Scientist: How does an antibody grip a site where hydrophobic side chains lie among arginines and lysines? The target is a DUF6504 domain-containing protein from a Bacillota bacterium.

Target sequence: MSKRYQEPIELKLSGNRKPEAFVWRGRNYKIKDVIRHWTVNGDWWQKESRRLHAIVTAKRWSEYGQYEIVYEAKRRQWYLYRVYD

Starting Fv: VH: EVQLQESGPSLVKPSQTLSLTCSVTGDFFSYIQLSWIRKFPGNKLEYMGYILFDGSTDYHPSLKSRISITRDTSKNQHYLQLSSVTTEDTATYYCANLSLFYWGEGTLVTVSA VL: DIVLTQSPATLSVTPGDSVSLSCRASQSVGRYLHWYQQKSHESPRLLIKYASTRASGIPSRFSGSGSGTDFTLSINSVETEDFGMYFCQQQYDELVTFGGGTKLEIK

Co-folded model of the target and the binder:
């Protein structure tokens, strides 16, 4: 069962030219893989922006989880959308 | 870290097309949304537009008849073309990732006869 | 277009002074307002993101406040390396806009 969210997250960069983690509620989640991603067009009559959804595997401490993060092109910001499992 | 670097000619004649390349080093998250911004003499900054991961674009309304932003993901590059330039297009041009707040070094383009 | 109006246009100070720079938006941008410093011949350097969050590596003498339409960048005890241009930027909407800038210069 998944839980839904609409909470901002911050991507943390490594010295190796890629985001290595996201920060949610003050905790670091180390990104291991991007499982899949897709684009959702906003409704033009509501002037909604295009969003990119990505399901990532990420590790907090010793536990892996699957997280759906969403990028909103309008605000150029990542959000946590769903936690799976 | 993400690295962005602009390249292209520093001098362009009026009525020609200004063409610039931004080389990007990074991964999936580094290419989500890339923007072009320019700084005019007198220190005014103008956002020009962006290209998104899926290739879709959005342009500043004042430029949309003259601007094209494209990309080649196999080369990790994106491109700015601005047609029918005048001396008022003289500026320092930057590519940037405004979600990661990372800017290229900028390149000065002078439009002069 | 969301217009960002920065004031003053020029601020002349002595090192050690504390200063505040203003940015006003023509409509609410929530907290989607960022502050940059730009020195001659350099790219913009992010100081404050989302109105009040200091970017990594930015000295604690820099702070930001405000939301909606009125925003302030504060610099406590200006140092000689702080002289240069300061810009606010909003990304509440897809059309990004910048303020006209404030020049911080030595008196």
């Amino acid at each position: 069962m998944s839980k839904r969210y609409q909470e901002p997250i911050e991507l943390k960069l490594s010295g190796n030219r890629k985001p290595e983690a996201f920060v949610w509620r003050g905790r670091n989640y180390k990104i291991k893989d991007v499982i899949r991603h897709w684009t959702v067009n906003g409704d033009w009559w509501q002037k909604e922006s295009r969003r990119l959804h990505a399901i990532v595997t990420a590790k907090r401490w010793s536990e892996y989880g699957q997280y759906e993060i969403v990028y909103e092109a309008k605000r150029r910001q990542w959000y946590l959308y769903r936690v799976y499992d | 870290e993400v690295q962005l670097q602009e390249s292209g000619p520093s001098l362009v004649k009026p009525s020609q097309t200004l063409s610039l390349t931004c080389s990007v080093t990074g991964d999936f998250f580094s290419y989500i949304q890339l923007s072009w911004i320019r700084k005019f003499p007198g220190n005014k900054l103008e956002y020009m537009g962006y290209i998104l991961f899926d290739g879709s674009t959005d342009y500043h309304p004042s430029l949309k008849s003259r601007i094209s932003i494209t990309r080649d993901t196999s080369k990790n590059q994106h491109y700015l073309q601005l047609s029918s330039v005048t001396t008022e297009d003289t500026a320092t041009y930057y590519c940037a990732n405004l979600s990661l707040f990372y800017w290229g070094e900028g390149t000065l383009v002078t439009v002069s006869a | 277009d969301i217009v960002l109006t920065q004031s003053p246009a020029t601020l002349s100070v002595t090192p050690g002074d504390s200063v505040s720079l203003s940015c006003r938006a023509s409509q609410s941008v929530g907290r989607y307002l960022h502050w940059y410093q730009q020195k001659s011949h350099e790219s913009p350097r992010l100081l404050i993101k989302y109105a009040s969050t200091r970017a990594s590596g930015i000295p604690s003498r820099f702070s930001g406040s405000g939301s909606g339409t009125d925003f302030t960048l504060s610099i406590n005890s200006v140092e000689t390396e702080d002289f240069g241009m300061y810009f606010c930027q909003q990304q509440y909407d897809e059309l990004v806009t910048f303020g006209g800038g404030t020049k911080l210069e030595i008196k």

Colleague: It has to cover the greasy surface while accommodating the charges. Every structure and binding outcome here is a model output, not a measurement. Binder residues carry VH or VL, unmarked ones are the target's, and numbering is sequential along each chain.

Scientist: Say we mutate VH phenylalanine 28 and VH leucine 52 to tyrosine. Gain, loss, or no real change in binding?

Colleague: A large predicted loss. Originally, VH Phe28 rests against Val34, His37 and Ala54, and VH Leu52 against Ala73. Hydroxyls may suit these mostly nonpolar spots poorly, but the mutant's pose is uncertain and neither mutation is isolated.

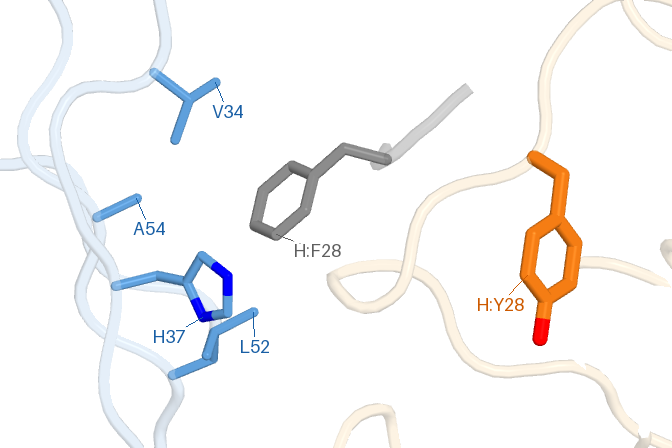
VH phenylalanine 28 to tyrosine, overlaid on the earlier pose near Val34, His37, Leu52 and Ala54, with the old side chain gray, the new orange and target residues blue. In every panel, a dashed line is a polar contact in that particular model; the text goes by what most predictions agree on, which may be fewer bonds.

Scientist: So if I introduce VH isoleucine 32 to tryptophan and VL glutamate 94 to tryptophan, does binding go down?

Colleague: Yes, predicted binding drops. VH Ile32 nestles among Leu52, Tyr71 and Trp78, while VL Glu94 meets Lys74 and Arg76. Crowding is plausible, though no reliable pose shows it.

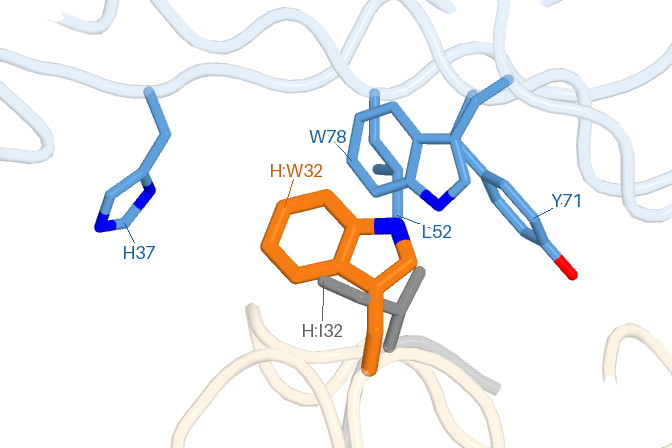
VH isoleucine 32 to tryptophan, with His37, Leu52, Tyr71 and Trp78.

Scientist: Is the binder worse than the baseline after VH aspartate 27 to isoleucine?

Colleague: Yes, far worse in the model. This CDR-H1 aspartate lies against Lys18, where an acid may fit better than a hydrocarbon. The mutant's contacts are unresolved.

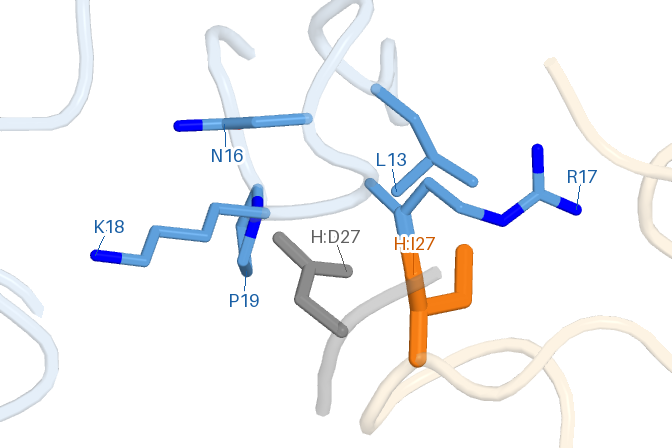
VH aspartate 27 to isoleucine, with Asn16, Arg17 and Lys18.

Scientist: With VH leucine 100 to histidine, should we expect improvement?

Colleague: Yes, improvement is expected, and this becomes the baseline. The CDR-H3 leucine touches only Leu13. Histidine lies against both Leu11 and Leu13 and hydrogen-bonds to Trp78 and the Leu11 backbone, apparently satisfying polar groups within a greasy patch.

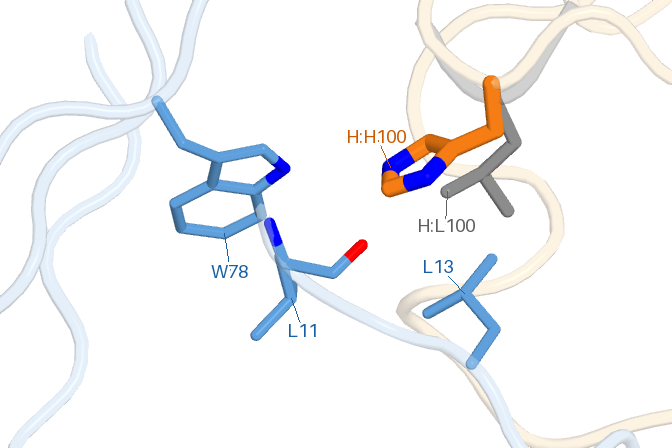
VH leucine 100 to histidine, with Leu11, Leu13 and Trp78.

Scientist: Is VH leucine 98 to histidine expected to enhance or reduce affinity?

Colleague: It is expected to reduce it. Leucine only grazes Arg76 and histidine makes fuller contact, so the contacts don't explain the decline.

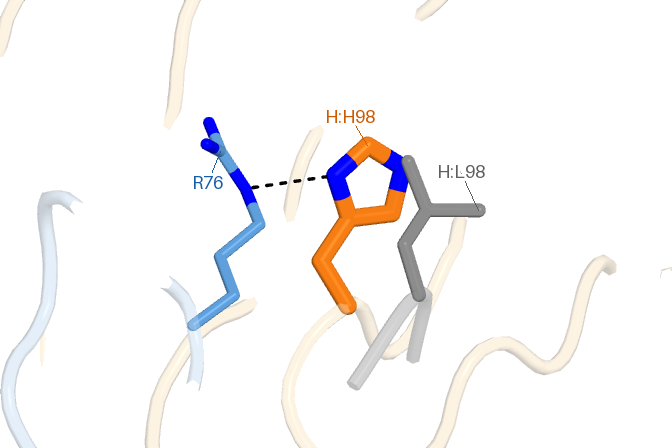
VH leucine 98 to histidine, with Arg76.

Scientist: Is the VH phenylalanine 53 to aspartate mutant better, worse, or the same as the baseline?

Colleague: Worse, by prediction. The CDR-H2 ring contacts Thr39, Arg50, Arg51, Leu52 and Tyr71. Aspartate offers a salt bridge to Arg50, which probably cannot repay the lost packing.

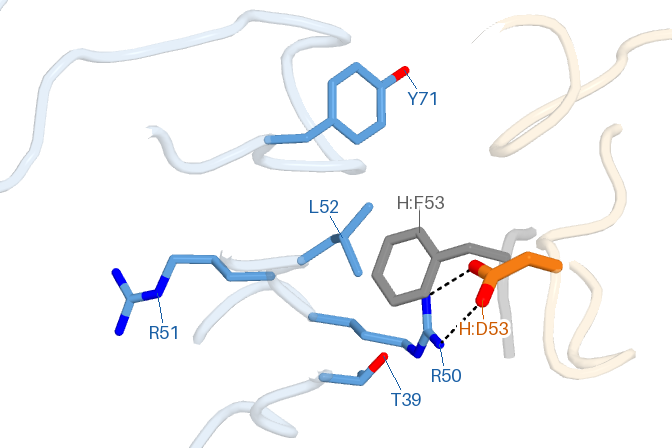
VH phenylalanine 53 to aspartate, with Thr39, Arg50, Leu52 and Tyr71.

Scientist: Say we change VH glutamine 33 to methionine. Gain, loss, or no real change?

Colleague: No real change is predicted, so the baseline stays. Methionine keeps glutamine's packing against Tyr71, Ala73 and Arg76 but loses its hydrogen bonds to Tyr71 and the Ala73 backbone. A new bond from VH Ser99 to Tyr71 may compensate.

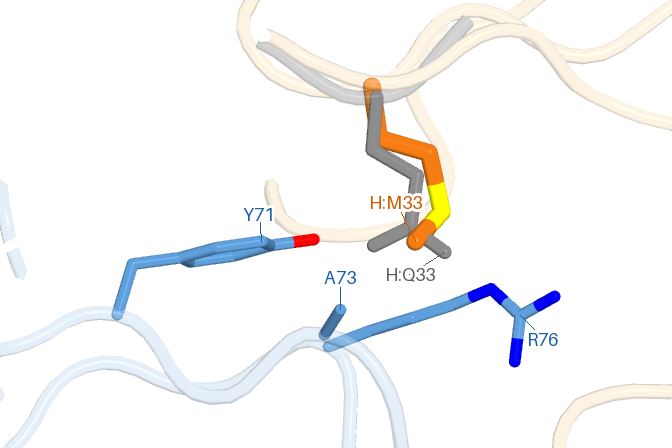
VH glutamine 33 to methionine, with Tyr71, Ala73 and Arg76.

Scientist: If I introduce VH phenylalanine 28 to aspartate and VL tyrosine 50 to leucine, does binding go down?

Colleague: Yes, it drops in the model. VH Asp28 gives up most of the ring's contact with His37 and Leu52, and VL Leu50 loses tyrosine's hydrogen bond to Gln77. Either could be responsible.

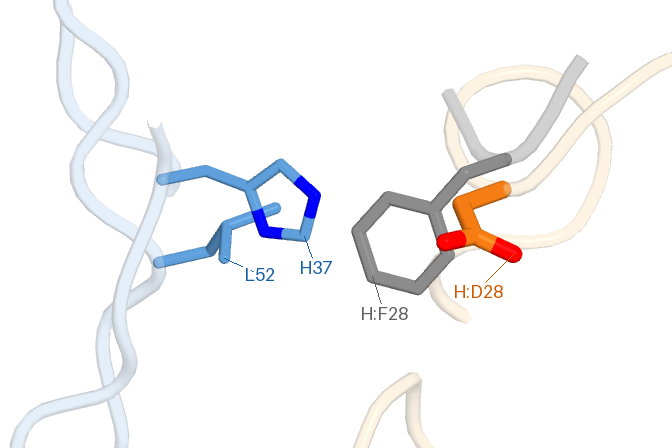
VH phenylalanine 28 to aspartate, with His37 and Leu52.

Scientist: Is the binder worse after VH glutamine 33 to glutamate and VL tyrosine 32 to phenylalanine?

Colleague: No, it is predicted to bind better, and both carry forward. VH Glu33 trades glutamine's hydrogen bonds for a salt bridge with Arg76. VL Phe32 leans on Arg75, whereas tyrosine just brushed Gln77. Charge pairing is a plausible reason, but the mutations come together.

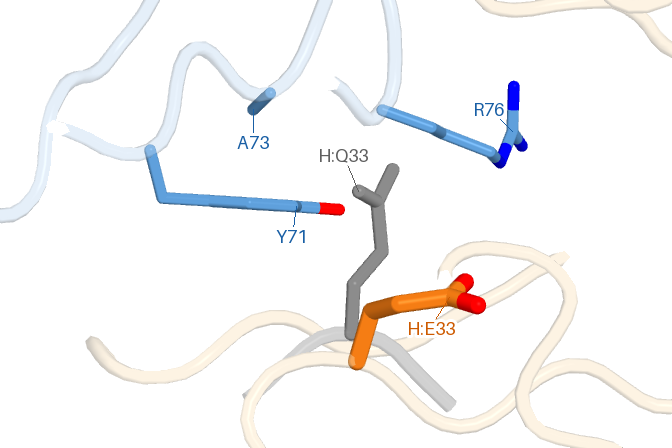
VH glutamine 33 to glutamate, with Tyr71, Ala73 and Arg76.

Scientist: Should we expect VH leucine 98 to threonine to improve it?

Colleague: No, expect a steep decline. Threonine turns a glancing contact with Arg76 into a hydrogen bond, but VH Gly26 and VH Asp27 lose bonds to the backbone of Gly15, Asn16 and Lys18. Perhaps leucine supports the shape of the binder's loops.

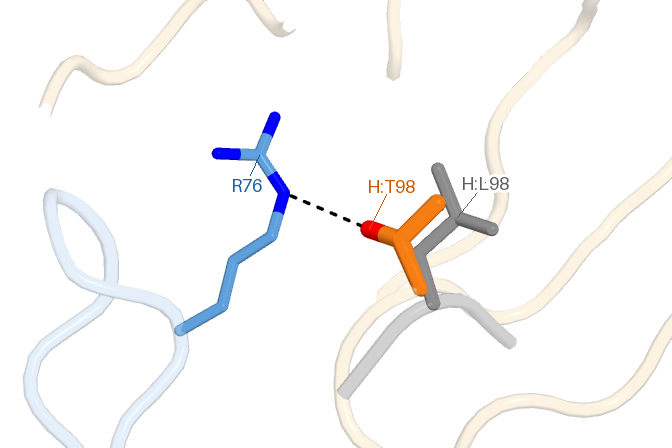
VH leucine 98 to threonine, with Arg76.

Scientist: Is reverting VH histidine 100 to leucine affinity-enhancing or affinity-reducing?

Colleague: Expected to be strongly reducing. Leucine touches Leu11 and Pro19 but cannot make histidine's hydrogen bonds to Trp78 and the Leu11 backbone, again suggesting that they matter.

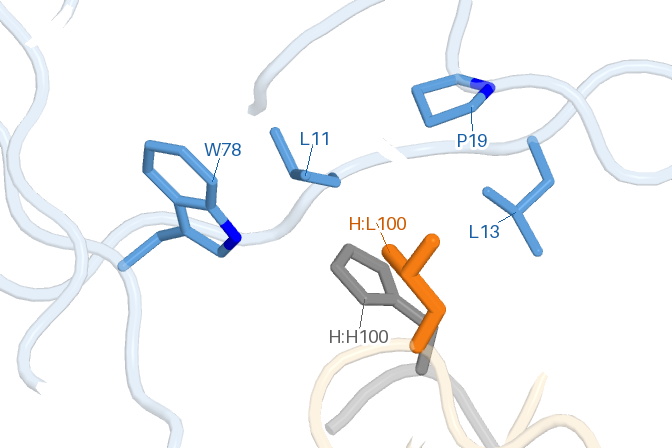
VH histidine 100 to leucine, with Leu11, Leu13, Pro19 and Trp78.

Scientist: Is VH serine 56 to glycine with VH leucine 98 to phenylalanine better, worse, or the same?

Colleague: Much worse, as computed. Glycine gives up serine's hydrogen bond and packing with Arg50, while phenylalanine, like leucine, hardly reaches Arg76. Their effects can't be separated.

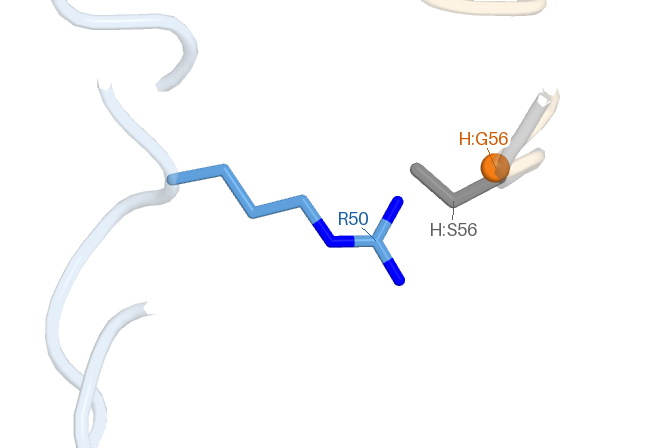
VH serine 56 to glycine, with Arg50.

Scientist: Say we engineer VH tyrosine 50 to tryptophan and VL glutamate 94 to serine. Gain, loss, or no real change?

Colleague: A predicted gain, and both join the baseline. The larger CDR-H2 ring keeps tyrosine's contact with Arg76 and also reaches Ala73. VL Ser94 drops the Lys74 contact but still bonds to Arg76 through its own backbone. Elsewhere, VH Asp27 gains bonds to Ser14 and loses one to Lys18. Broader packing may help, though neither mutation earns the credit alone.

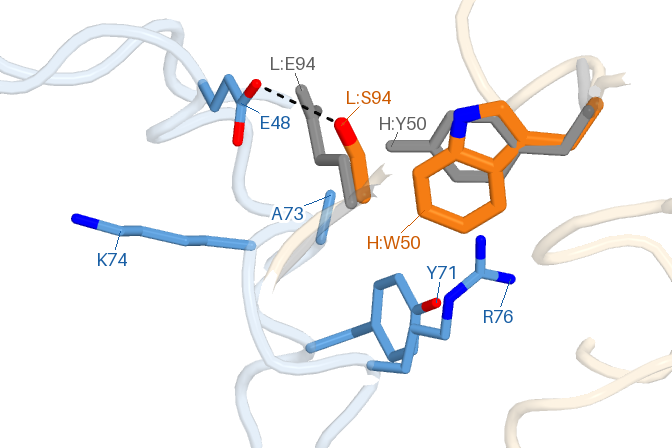
VH tyrosine 50 to tryptophan and VL glutamate 94 to serine, with Ala73, Lys74 and Arg76.

Scientist: So if I change VH glutamate 33 to proline, does binding go down?

Colleague: Yes, predicted binding drops sharply. Proline touches Tyr71 but forfeits the Arg76 salt bridge. It may also distort CDR-H1, since VH Asp27 loses contacts with Leu13 and Ser14.

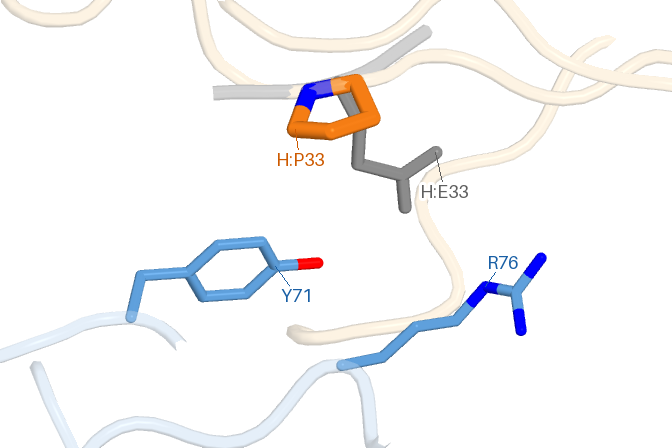
VH glutamate 33 to proline, with Tyr71 and Arg76.

Scientist: Is the binder worse after VH serine 56 to threonine and VL phenylalanine 32 to tyrosine?

Colleague: No, modelled binding is about the same, and the baseline stands. Threonine keeps the hydrogen bond to Arg50, and either ring rests on Arg75. This hints that VH Glu33 drives the earlier paired gain.

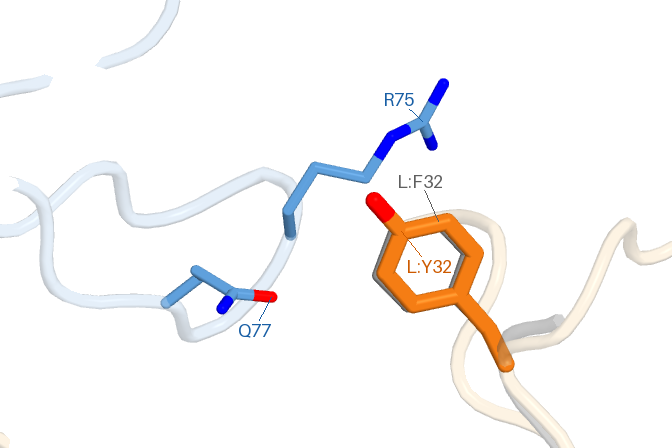
VL phenylalanine 32 to tyrosine, with Arg75 and Gln77.

Scientist: If we introduce VH glutamate 33 to leucine and VL serine 94 to glutamate, should we expect improvement?

Colleague: No, expect a decline. Leucine touches Arg76 without pairing with its charge, while VL Glu94 keeps the backbone bond and regains contact with Lys74. The missing salt bridge is a likely contributor, but it isn't isolated.

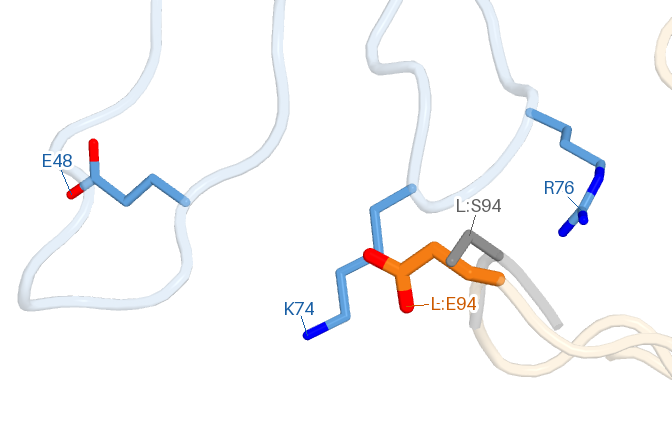
VL serine 94 to glutamate, with Glu48, Lys74 and Arg76.

Scientist: Would VH phenylalanine 28 to asparagine with VH serine 99 to isoleucine enhance or reduce affinity?

Colleague: A large reduction is expected. In the baseline, VH Phe28 covers Val34 and His37, and VH Ser99 hydrogen-bonds to Tyr71. Removing either the ring or the hydroxyl could hurt, but the mutant can't be placed reliably.

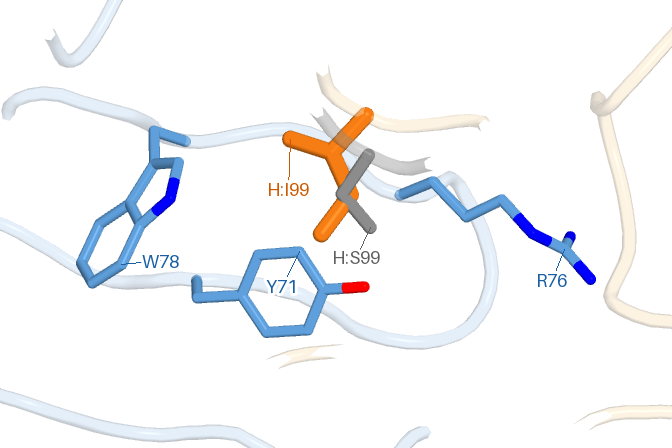
VH serine 99 to isoleucine, with Tyr71, Arg76 and Trp78.

Scientist: Which design comes out best?

Colleague: The one carrying VH Glu33, VH Trp50, VH His100, VL Phe32 and VL Ser94. It is predicted to bind far better than the start, with a confidently modelled interface.

Final Fv: VH: EVQLQESGPSLVKPSQTLSLTCSVTGDFFSYIELSWIRKFPGNKLEYMGWILFDGSTDYHPSLKSRISITRDTSKNQHYLQLSSVTTEDTATYYCANLSHFYWGEGTLVTVSA VL: DIVLTQSPATLSVTPGDSVSLSCRASQSVGRFLHWYQQKSHESPRLLIKYASTRASGIPSRFSGSGSGTDFTLSINSVETEDFGMYFCQQQYDSLVTFGGGTKLEIK

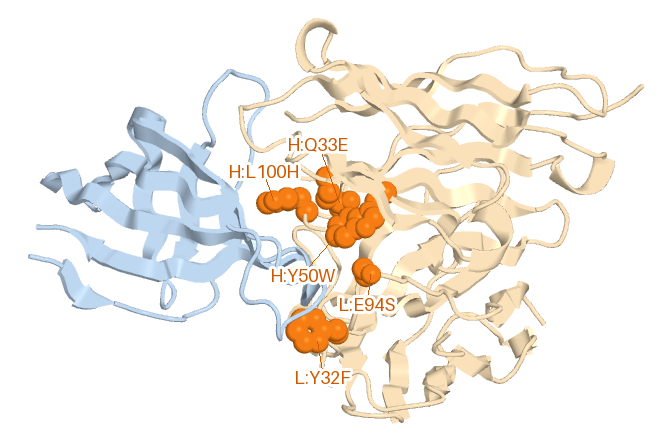
The final complex, with the target pale blue, the binder pale orange and side chains that differ from the start as orange spheres.

Scientist: So what does this target want from a binder?

Colleague: The predictions favor hydrophobic packing from VH Phe28, VH Phe29, VH Ile32 and VH Phe53 across the target's strands, with VH His100 hydrogen-bonding to Trp78 and the Leu11 backbone. Around Arg76 they favor an acid at VH 33, plus a large aromatic at VH 50 together with serine at VL 94. They also favor keeping VH Asp27 against the loop from Leu13 to Pro19, a small hydroxyl at VH 56 for Arg50, and a ring at VL 32 for Arg75.

They argue against trading a well-packed ring for a charge, putting proline at VH 33, or replacing VH Leu98, which seems to matter despite scarcely touching the target.